Nanobody variants against a Kaiserbacteria methyltransferase DNA binding domain protein

The target was the methylated-DNA-[protein]-cysteine S-methyltransferase DNA binding domain-containing protein from Candidatus Kaiserbacteria.

Target sequence: MKRKVLGKTFSERVVELACSVPSGRVTTYGDLARAAGGTPMTAQGISGILGKAEKNGVKGIPWHRIVYSDGRVWLDEEHRDARLKLYKKEKIKLDEKNRVIDFDLKRF

Starting nanobody (VHH), numbered sequentially along the chain: QVQLQESGGGLVQPGGSLRLSCAASGRISSINVMSWFRQAPGKEREFVATALSFGGITFYADSVQGRFTVSRDNAKNTVYLQMNSLKPEDTAVYYCAIKLIRLTGPIKEYWGQGTQVTVSS

Modelled complex:
């Protein structure tokens, strides 16, 4: 049984960490898992945790600031233009393979 | 409704220290992020440091890593910024911010009025 004595659940820590990434910076699924106290294996569950939080009513999770370990961003075909406008607004530049330019400097 | 009250700014010589405080009052969700930002004249506001509500977890901008320490007192909903080895380039208005993550509704962000830090010989 997971206890909340002095702390938060893993899912709550993940949501808080994701929301801590400021405009113009990015994190990775692996970095989030590790900072929340998980392992590299738990990185695959991050999207499910954040998605559940949104389903439960949390709005404004900065999905565009969470990228893959090589700096590649997720872009769906339907909403590509809207996502790219967010990166432009936050001064996050992408290369031809949709990876964050200067990824090491942008990585939170 | 949340209000943030910053204090501790001032004039200091290079190499000196200052400690900023920021108290949040109002309805504060248990999941929240408290951060410090700064803005120098003619520049965009930039991230300085973040303190999560759990685990003593903190993050810093590269420019302040090793010189600044952020901490928080969750019982008082107060975040602190200990600034050591201050440099002229640290001169800015320092802003406190809180992001409230509620189980229902939008994430809400509140900002303080700012406190001036001037590092000058």
């Amino acid at each position: 049984m997971k206890r909340k004595v002095l702390g938060k659940t893993f899912s709550e820590r993940v949501v808080e960490l994701a929301c801590s990434v400021p405009s113009g910076r990015v994190t990775t699924y692996g970095d989030l898992a590790r900072a929340a106290g998980g392992t590299p294996m738990t990185a695959q569950g991050i999207s499910g945790i954040l998605g559940k939080a949104e389903k439960n009513g949390v709005k404004g999770i900065p999905w565009h600031r969470i990228v893959y370990s090589d700096g590649r961003v997720w872009l769906d075909e339907e909403h590509r233009d809207a996502r790219l406008k967010l990166y432009k607004k936050e001064k996050i530049k992408l290369d031809e393979k949709n990876r964050v330019i200067d990824f090491d400097l942008k990585r939170f | 409704q949340v209000q943030l009250q910053e204090s501790g700014g001032g004039l200091v010589q290079p190499g000196g220290s200052l400690r900023l405080s920021c108290a949040a009052s109002g309805r504060i969700s248990s999941i929240n992020v408290m951060s410090w930002f700064r803005q120098a004249p003619g520049k965009e506001r930039e991230f300085v440091a973040t303190a999560l509500s759990f685990g003593g977890i903190t993050f810093y901008a590269d420019s302040v890593q090793g010189r600044f320490t952020v901490s928080r007192d969750n019982a008082k909903n107060t975040v602190y910024l200990q600034m050591n080895s201050l440099k002229p380039e640290d001169t800015a208005v320092y802003y406190c911010a809180i992001k409230l993550i509620r189980l229902t509704g939008p994430i809400k962000e509140y900002w303080g009025q700012g406190t001036q830090v001037t590092v000058s010989s």

All structures and effects on binding described here were predicted by computation, and none was measured.

The first variant, K99M in the binder's CDR3, had much lower predicted affinity than the starting design. The lysine had donated a hydrogen bond to the backbone of target C19, despite lying near the like charge of target R65. With methionine, the binder could not be placed reliably. Methionine removes the repulsion but also the donor, which suggests that the hydrogen bond mattered more.

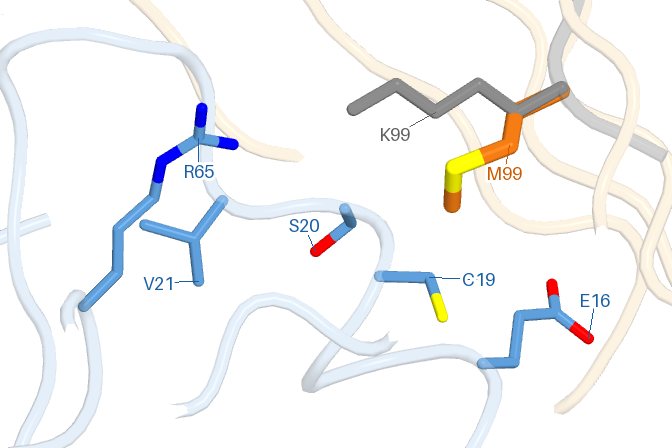
K99M laid onto the earlier pose, with the old side chain gray, the new one orange, and target E16, C19, S20, V21 and R65 blue. Dashes in these pictures mark polar contacts in a single prediction; the text goes by what most predictions agree on, which may be fewer bonds.

L52Y, in CDR2, also lowered predicted affinity sharply from the start. The leucine had rested against target L17 in a hydrophobic pairing, and the tyrosine variant gave no dependable complex. A rigid aromatic ring was probably too large for the space beside that helix.

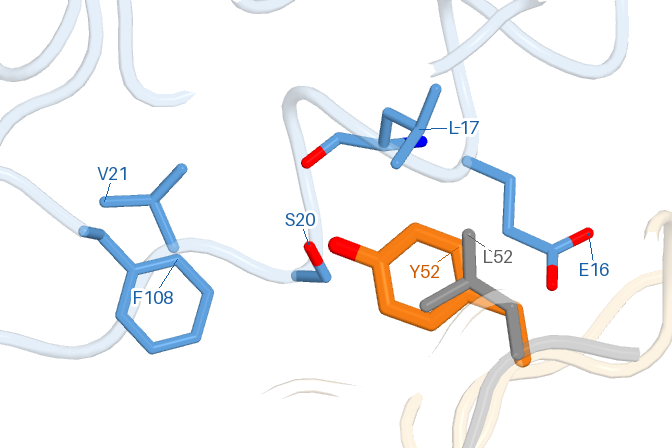
L52Y overlaid on the earlier pose, near target E16, L17, S20 and F108.

With L52G at the same position, predicted affinity was again far below that of the starting design. Glycine has no side chain to meet target L17, and the binding mode became uncertain. Together with the tyrosine result, this pointed to a need for a nonpolar side chain of moderate size.

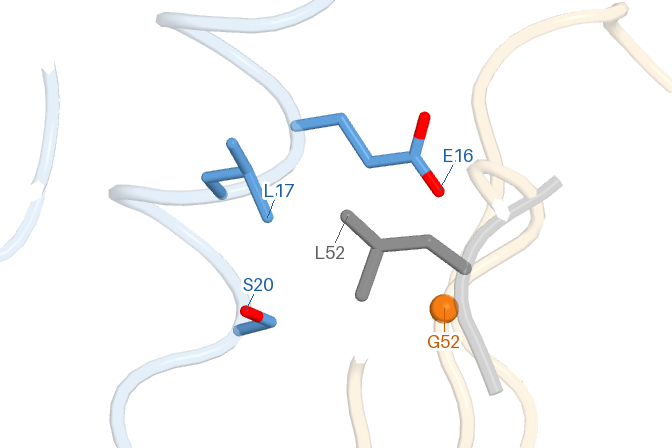
L52G beside target E16, L17 and S20.

I31S, in CDR1, raised predicted affinity and became the running best. The isoleucine had lain against the acidic target residues E12 and E16, whereas serine formed a hydrogen bond with target K8. Packing also appeared elsewhere, between binder T50 and target F108, binder I101 and target E16, and binder T104 and target G57. A small hydroxyl side chain plausibly suited this charged surface better than a hydrocarbon, and may have let other parts of the binder settle closer.

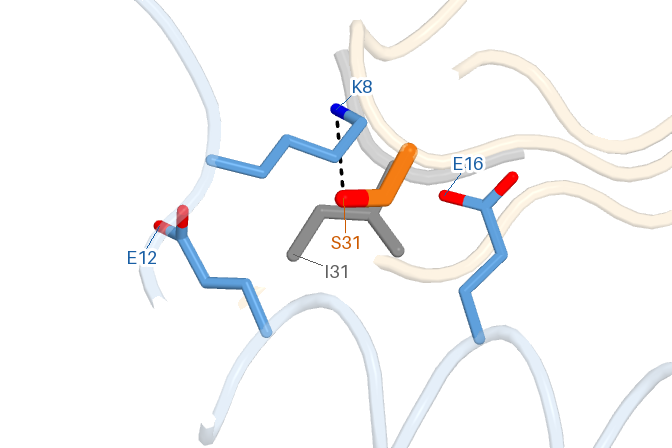
I31S with target K8, E12 and E16.

S31Q/L103K, made on the I31S design, gave much lower predicted affinity. Binder S31 had been bonded to target K8, while L103 in CDR3 had only grazed target N56, G57 and V58. No trustworthy arrangement emerged for the variant. Glutamine may have been too long to replace the serine, or the lysine unwelcome near a target loop carrying K59, but the effects could not be separated.

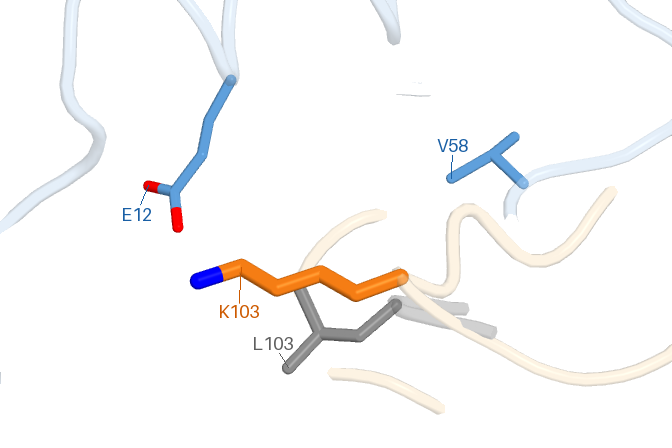
L103K placed on the earlier pose, with target E12 and V58.

The CDR3 pair R102T/G105T had higher predicted affinity than the running best, and both changes were carried forward with I31S. Binder R102 had just brushed target V58, and T102 was similarly light against target V15 and V58. Binder G105 had made backbone hydrogen bonds with target G57 and K59, which T105 gave up for slight contact with that loop.

Elsewhere, binder I101 gained packing against target V15, and binder L103 against target S11 and E12, while the contacts of binder T50 with target F108 and binder T104 with target G57 were lost. CDR3 seems to have shifted toward the target helix, which may have outweighed the lost bonds. Neither threonine could be credited alone.

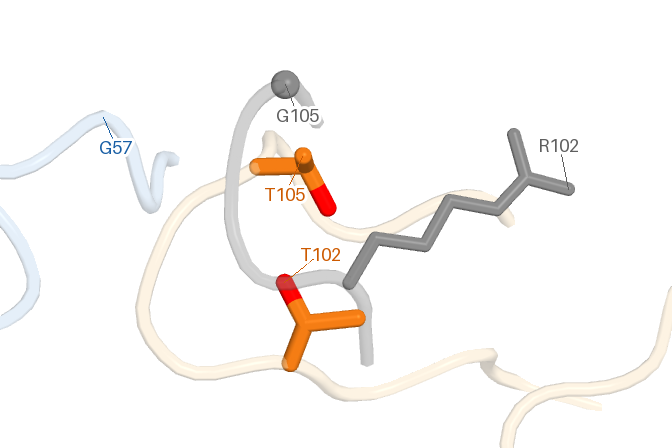
R102T and G105T, shown with target G57.

S31P/T102F brought predicted affinity far below the new running best. Binder S31 had by then been hydrogen bonded to both target K8 and E16, and binder T102 had been at the fringe of target V15 and V58. The variant's position on the target was unresolved. Proline removes the hydroxyl and constrains the backbone, while phenylalanine adds considerable bulk, so either could have disturbed its loop.

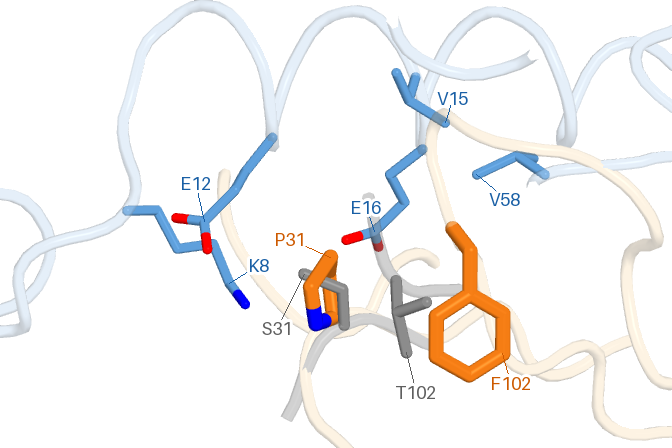
S31P and T102F on the earlier pose, among target K8, E12, V15, E16 and V58.

For S53H/L103Y, predicted affinity was much lower than for the running best. Binder S53 in CDR2 had held target E16 through both backbone and side-chain hydrogen bonds, and binder L103 had fitted against target S11, E12 and V15. No convincing complex was obtained. Both changes put rings at closely engaged sites, so crowding at either was a reasonable explanation.

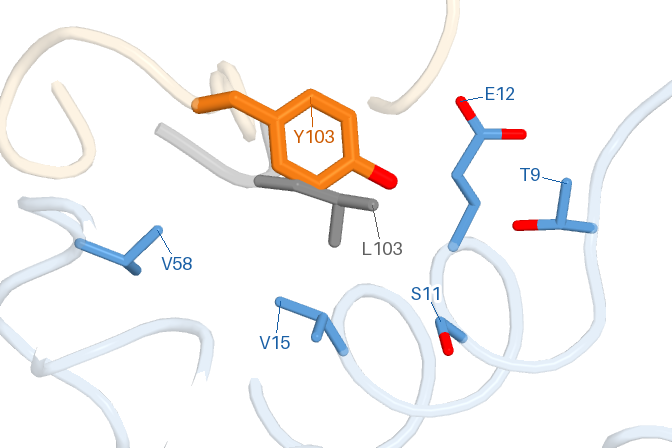
L103Y superimposed on the earlier pose, near target S11, E12 and V15.

L52V/I101S increased predicted affinity and joined the earlier changes in the running best. Binder L52 had been packed against target E16, L17 and S20, and binder I101 against target V15, E16 and C19. The valine touched the same partners only lightly, and the serine just reached target V15 and E16. Binder S31 also lost its bond to target K8, and binder I107 its packing against target K59 and I61. These thinner contacts did not explain the gain, and neither change was tested alone.

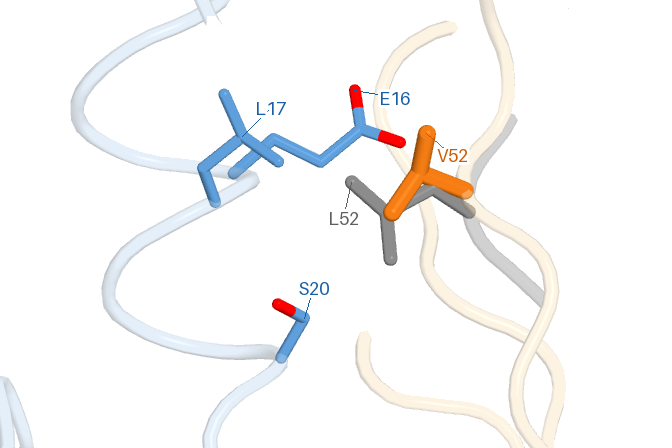
L52V next to target E16, L17 and S20.

S31N on its own made predicted affinity much lower. In the running best, the serine had only skimmed target K8, E12 and E16, yet the asparagine variant could not be positioned with any certainty. Lost contacts hardly accounted for so large an effect. The site may have had little room for an amide, or serine may have supported the shape of CDR1.

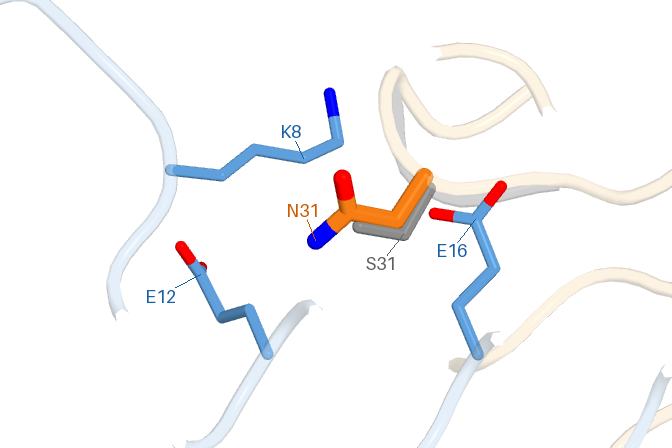
S31N set onto the earlier pose, with target K8, E12 and E16.

A large drop in predicted affinity followed V33K in CDR1. The valine had sat against target E16 and S20, and with lysine there was no well-defined binding mode. Although lysine could in principle pair with that glutamate, a long charged chain probably did not fit where a compact nonpolar one had been.

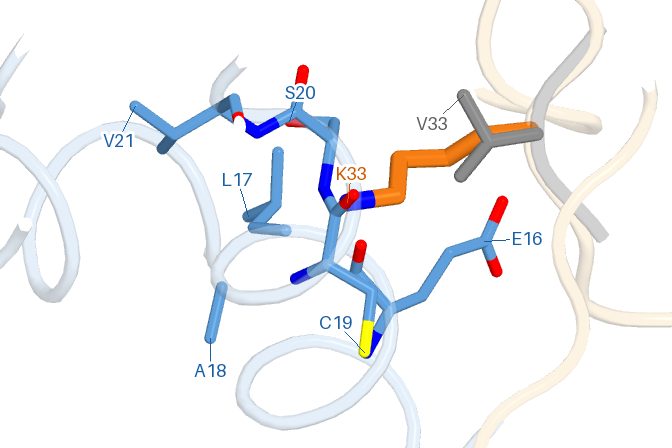
V33K on the earlier pose, alongside target residues E16 through V21.

P106W, in CDR3, left predicted affinity far lower than that of the running best. The proline had leaned on target K59, and the tryptophan variant had no reliable placement. Proline's restricted backbone may have helped align neighbouring binder I107 for its backbone hydrogen bond to target K59, a role that a bulky tryptophan would fill poorly.

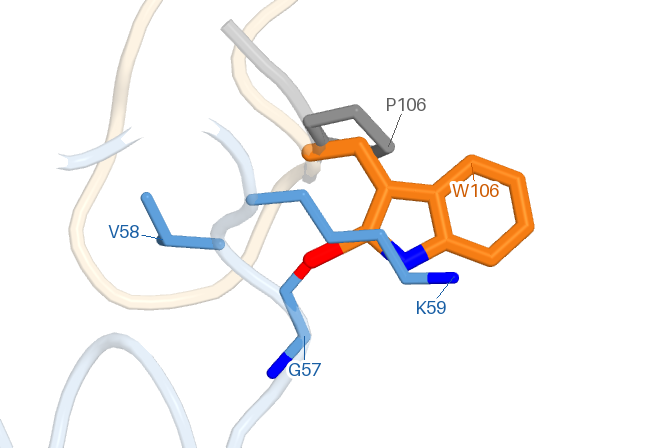
P106W with target G57, V58 and K59.

Predicted affinity fell steeply with S53R/I107E. Binder S53 had been hydrogen bonded to target K8 and E16, while binder I107 had nestled against target C19, V58 and G60 in addition to its backbone bond. The resulting model was too uncertain to show new contacts. Arginine would bring bulk and a like charge near target K8, and glutamate would put a charge on a largely nonpolar patch, so either might have been responsible.

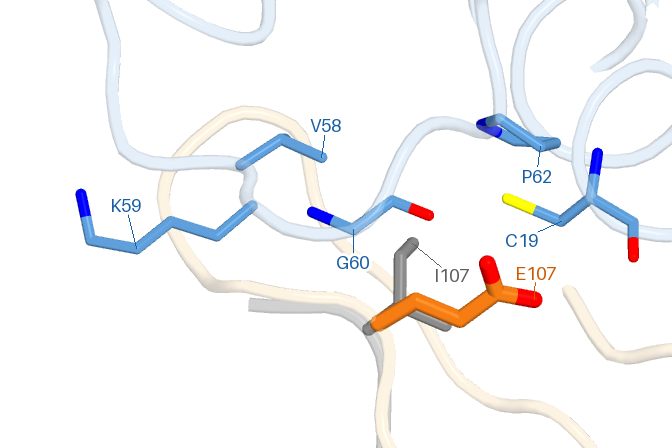
I107E laid over the earlier pose, near target C19, V58, K59, G60 and P62.

The variant S31G/F59Y had far lower predicted affinity than the running best. Binder S31 had made only glancing contact with target K8, E12 and E16, whereas binder F59 in CDR2 had covered target L17 and F108. No dependable structure of the complex resulted. Glycine may have loosened CDR1, and the tyrosine hydroxyl may have been a poor match for the hydrophobic surface.

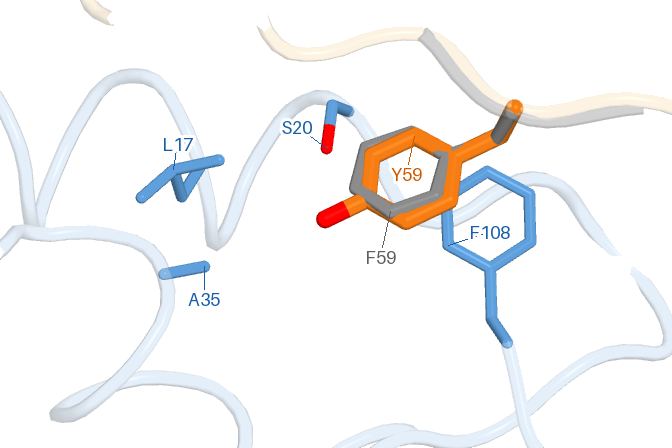
F59Y on the earlier pose, with target L17, S20, A35 and F108.

S101T, in CDR3, left predicted affinity essentially unchanged, and the running best kept its serine. That serine had been in faint contact with target V15 and E16, while threonine packed against target E16 and C19. The added methyl group thus restored contact without an evident benefit, suggesting that tighter packing here was worth little.

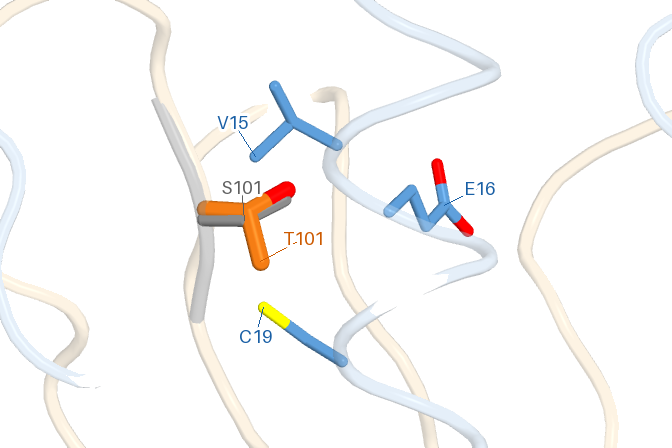
S101T beside target V15, E16 and C19.

With S53Y/T104V, predicted affinity was much lower. Binder S53 had supplied hydrogen bonds to target K8 and E16, and binder T104 had scarcely reached target N56, G57 and V58. Where the variant would sit remained unclear. Replacing the closely bonded serine with a large ring seemed the likelier cause, in line with the histidine and arginine variants, although position 53 was never changed alone.

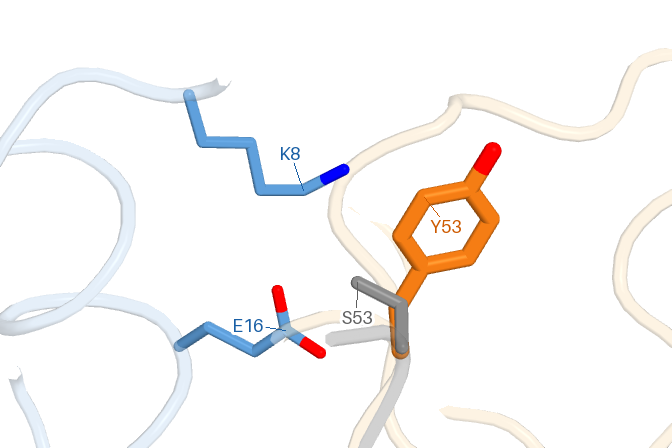
S53Y overlaid on the earlier pose, by target K8 and E16.

N32Y/F59Y lowered predicted affinity relative to the running best. In CDR1, binder N32 had lightly touched target E16, and Y32 was similarly marginal against target K8 and E16. Binder Y59 kept the phenylalanine's packing with target F108 but lost that with target L17. Binder V52 gained packing against target L17, and binder I107 against target K59, evidently without making up the difference. Because this variant could still be placed, S31G may have contributed to the larger loss seen earlier with F59Y.

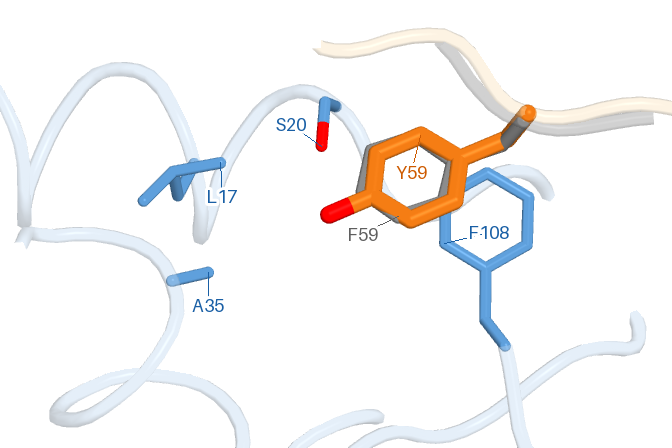
F59Y among target L17, S20, A35 and F108.

S30G/L103I reduced predicted affinity by a wide margin. The backbone of binder S30 in CDR1 had been hydrogen bonded to target K8, and binder L103 had lain along target S11, E12 and V15. The variant yielded no credible binding mode. Glycine can make the same backbone bond but adds flexibility, and isoleucine branches closer to the backbone than leucine, so altered loop shape at either site was a possible cause.

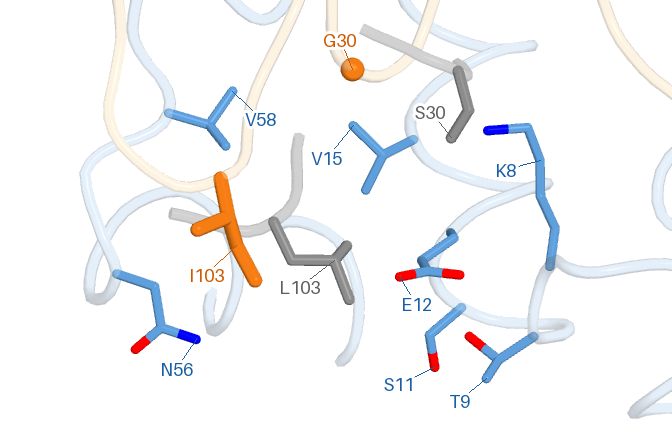
S30G and L103I, with target residues including K8, S11, E12 and V15.

For S31Q/L103T, predicted affinity was far lower than for the running best. Binder S31 had been loosely adjacent to target K8, E12 and E16, and binder L103 had provided packing against target S11, E12 and V15. The new complex could not be modelled with confidence. Threonine offers less nonpolar reach than leucine, and glutamine may have shared asparagine's difficulty at position 31, but neither change was isolated.

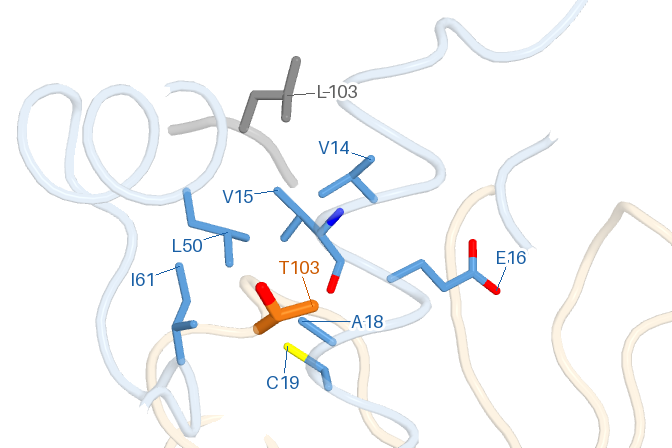
L103T placed on the earlier pose, with target residues including V14, V15, C19 and I61.

The best design overall was I31S/L52V/I101S/R102T/G105T. Its predicted affinity was much higher than that of the starting design, and its interface was modelled with moderate confidence.

Final sequence: QVQLQESGGGLVQPGGSLRLSCAASGRISSSNVMSWFRQAPGKEREFVATAVSFGGITFYADSVQGRFTVSRDNAKNTVYLQMNSLKPEDTAVYYCAIKLSTLTTPIKEYWGQGTQVTVSS

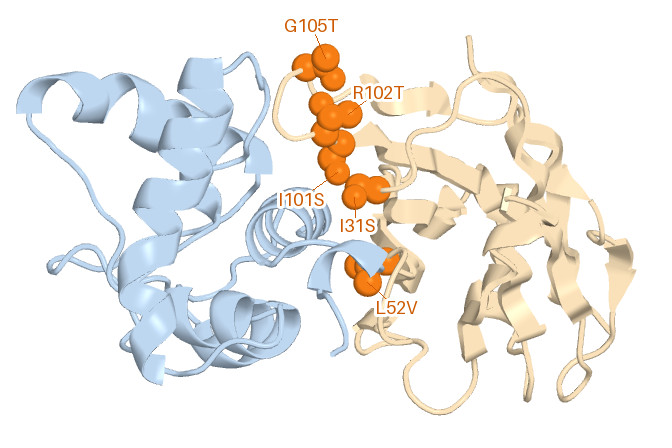
The whole final complex, with the target pale blue, the binder pale orange and the side chains that differ from the start as orange spheres.

The predictions favored a binder that met the target helix around E16 with compact side chains. Binder S53 hydrogen bonded to target K8 and E16, the backbone of binder S30 bonded to target K8, and binder V33 fitted against target E16 and S20. At binder position 31, serine was preferred to both isoleucine and asparagine. Position 52 suited a mid-sized aliphatic residue, and position 101 accepted serine or threonine about equally. Threonines at binder positions 102 and 105 were favored as a pair, despite making little direct contact.

Larger nonpolar residues carried the surrounding interface: binder F54 on target K8, R13, E16 and L17, binder F59 on target L17 and F108, and binder framework F47 on target P22 and F108. In CDR3, binder L103 lay on target S11, E12 and V15, while binder P106 and I107 held the target loop around K59. Binder K99 donated a hydrogen bond to the backbone of target C19, and binder framework E44 formed a salt bridge with target K91. Binder E44, F47 and F54 were never varied, so their importance rested on modelled contacts alone.

The predictions disfavored methionine at binder position 99, tyrosine or glycine at 52, lysine at 33 and tryptophan at 106. On the weaker evidence of paired changes, they also disfavored large residues at 53, tyrosine at 59, glutamate at 107 and each replacement tried for L103. Added bulk or contact was no reliable route to higher predicted affinity against this target.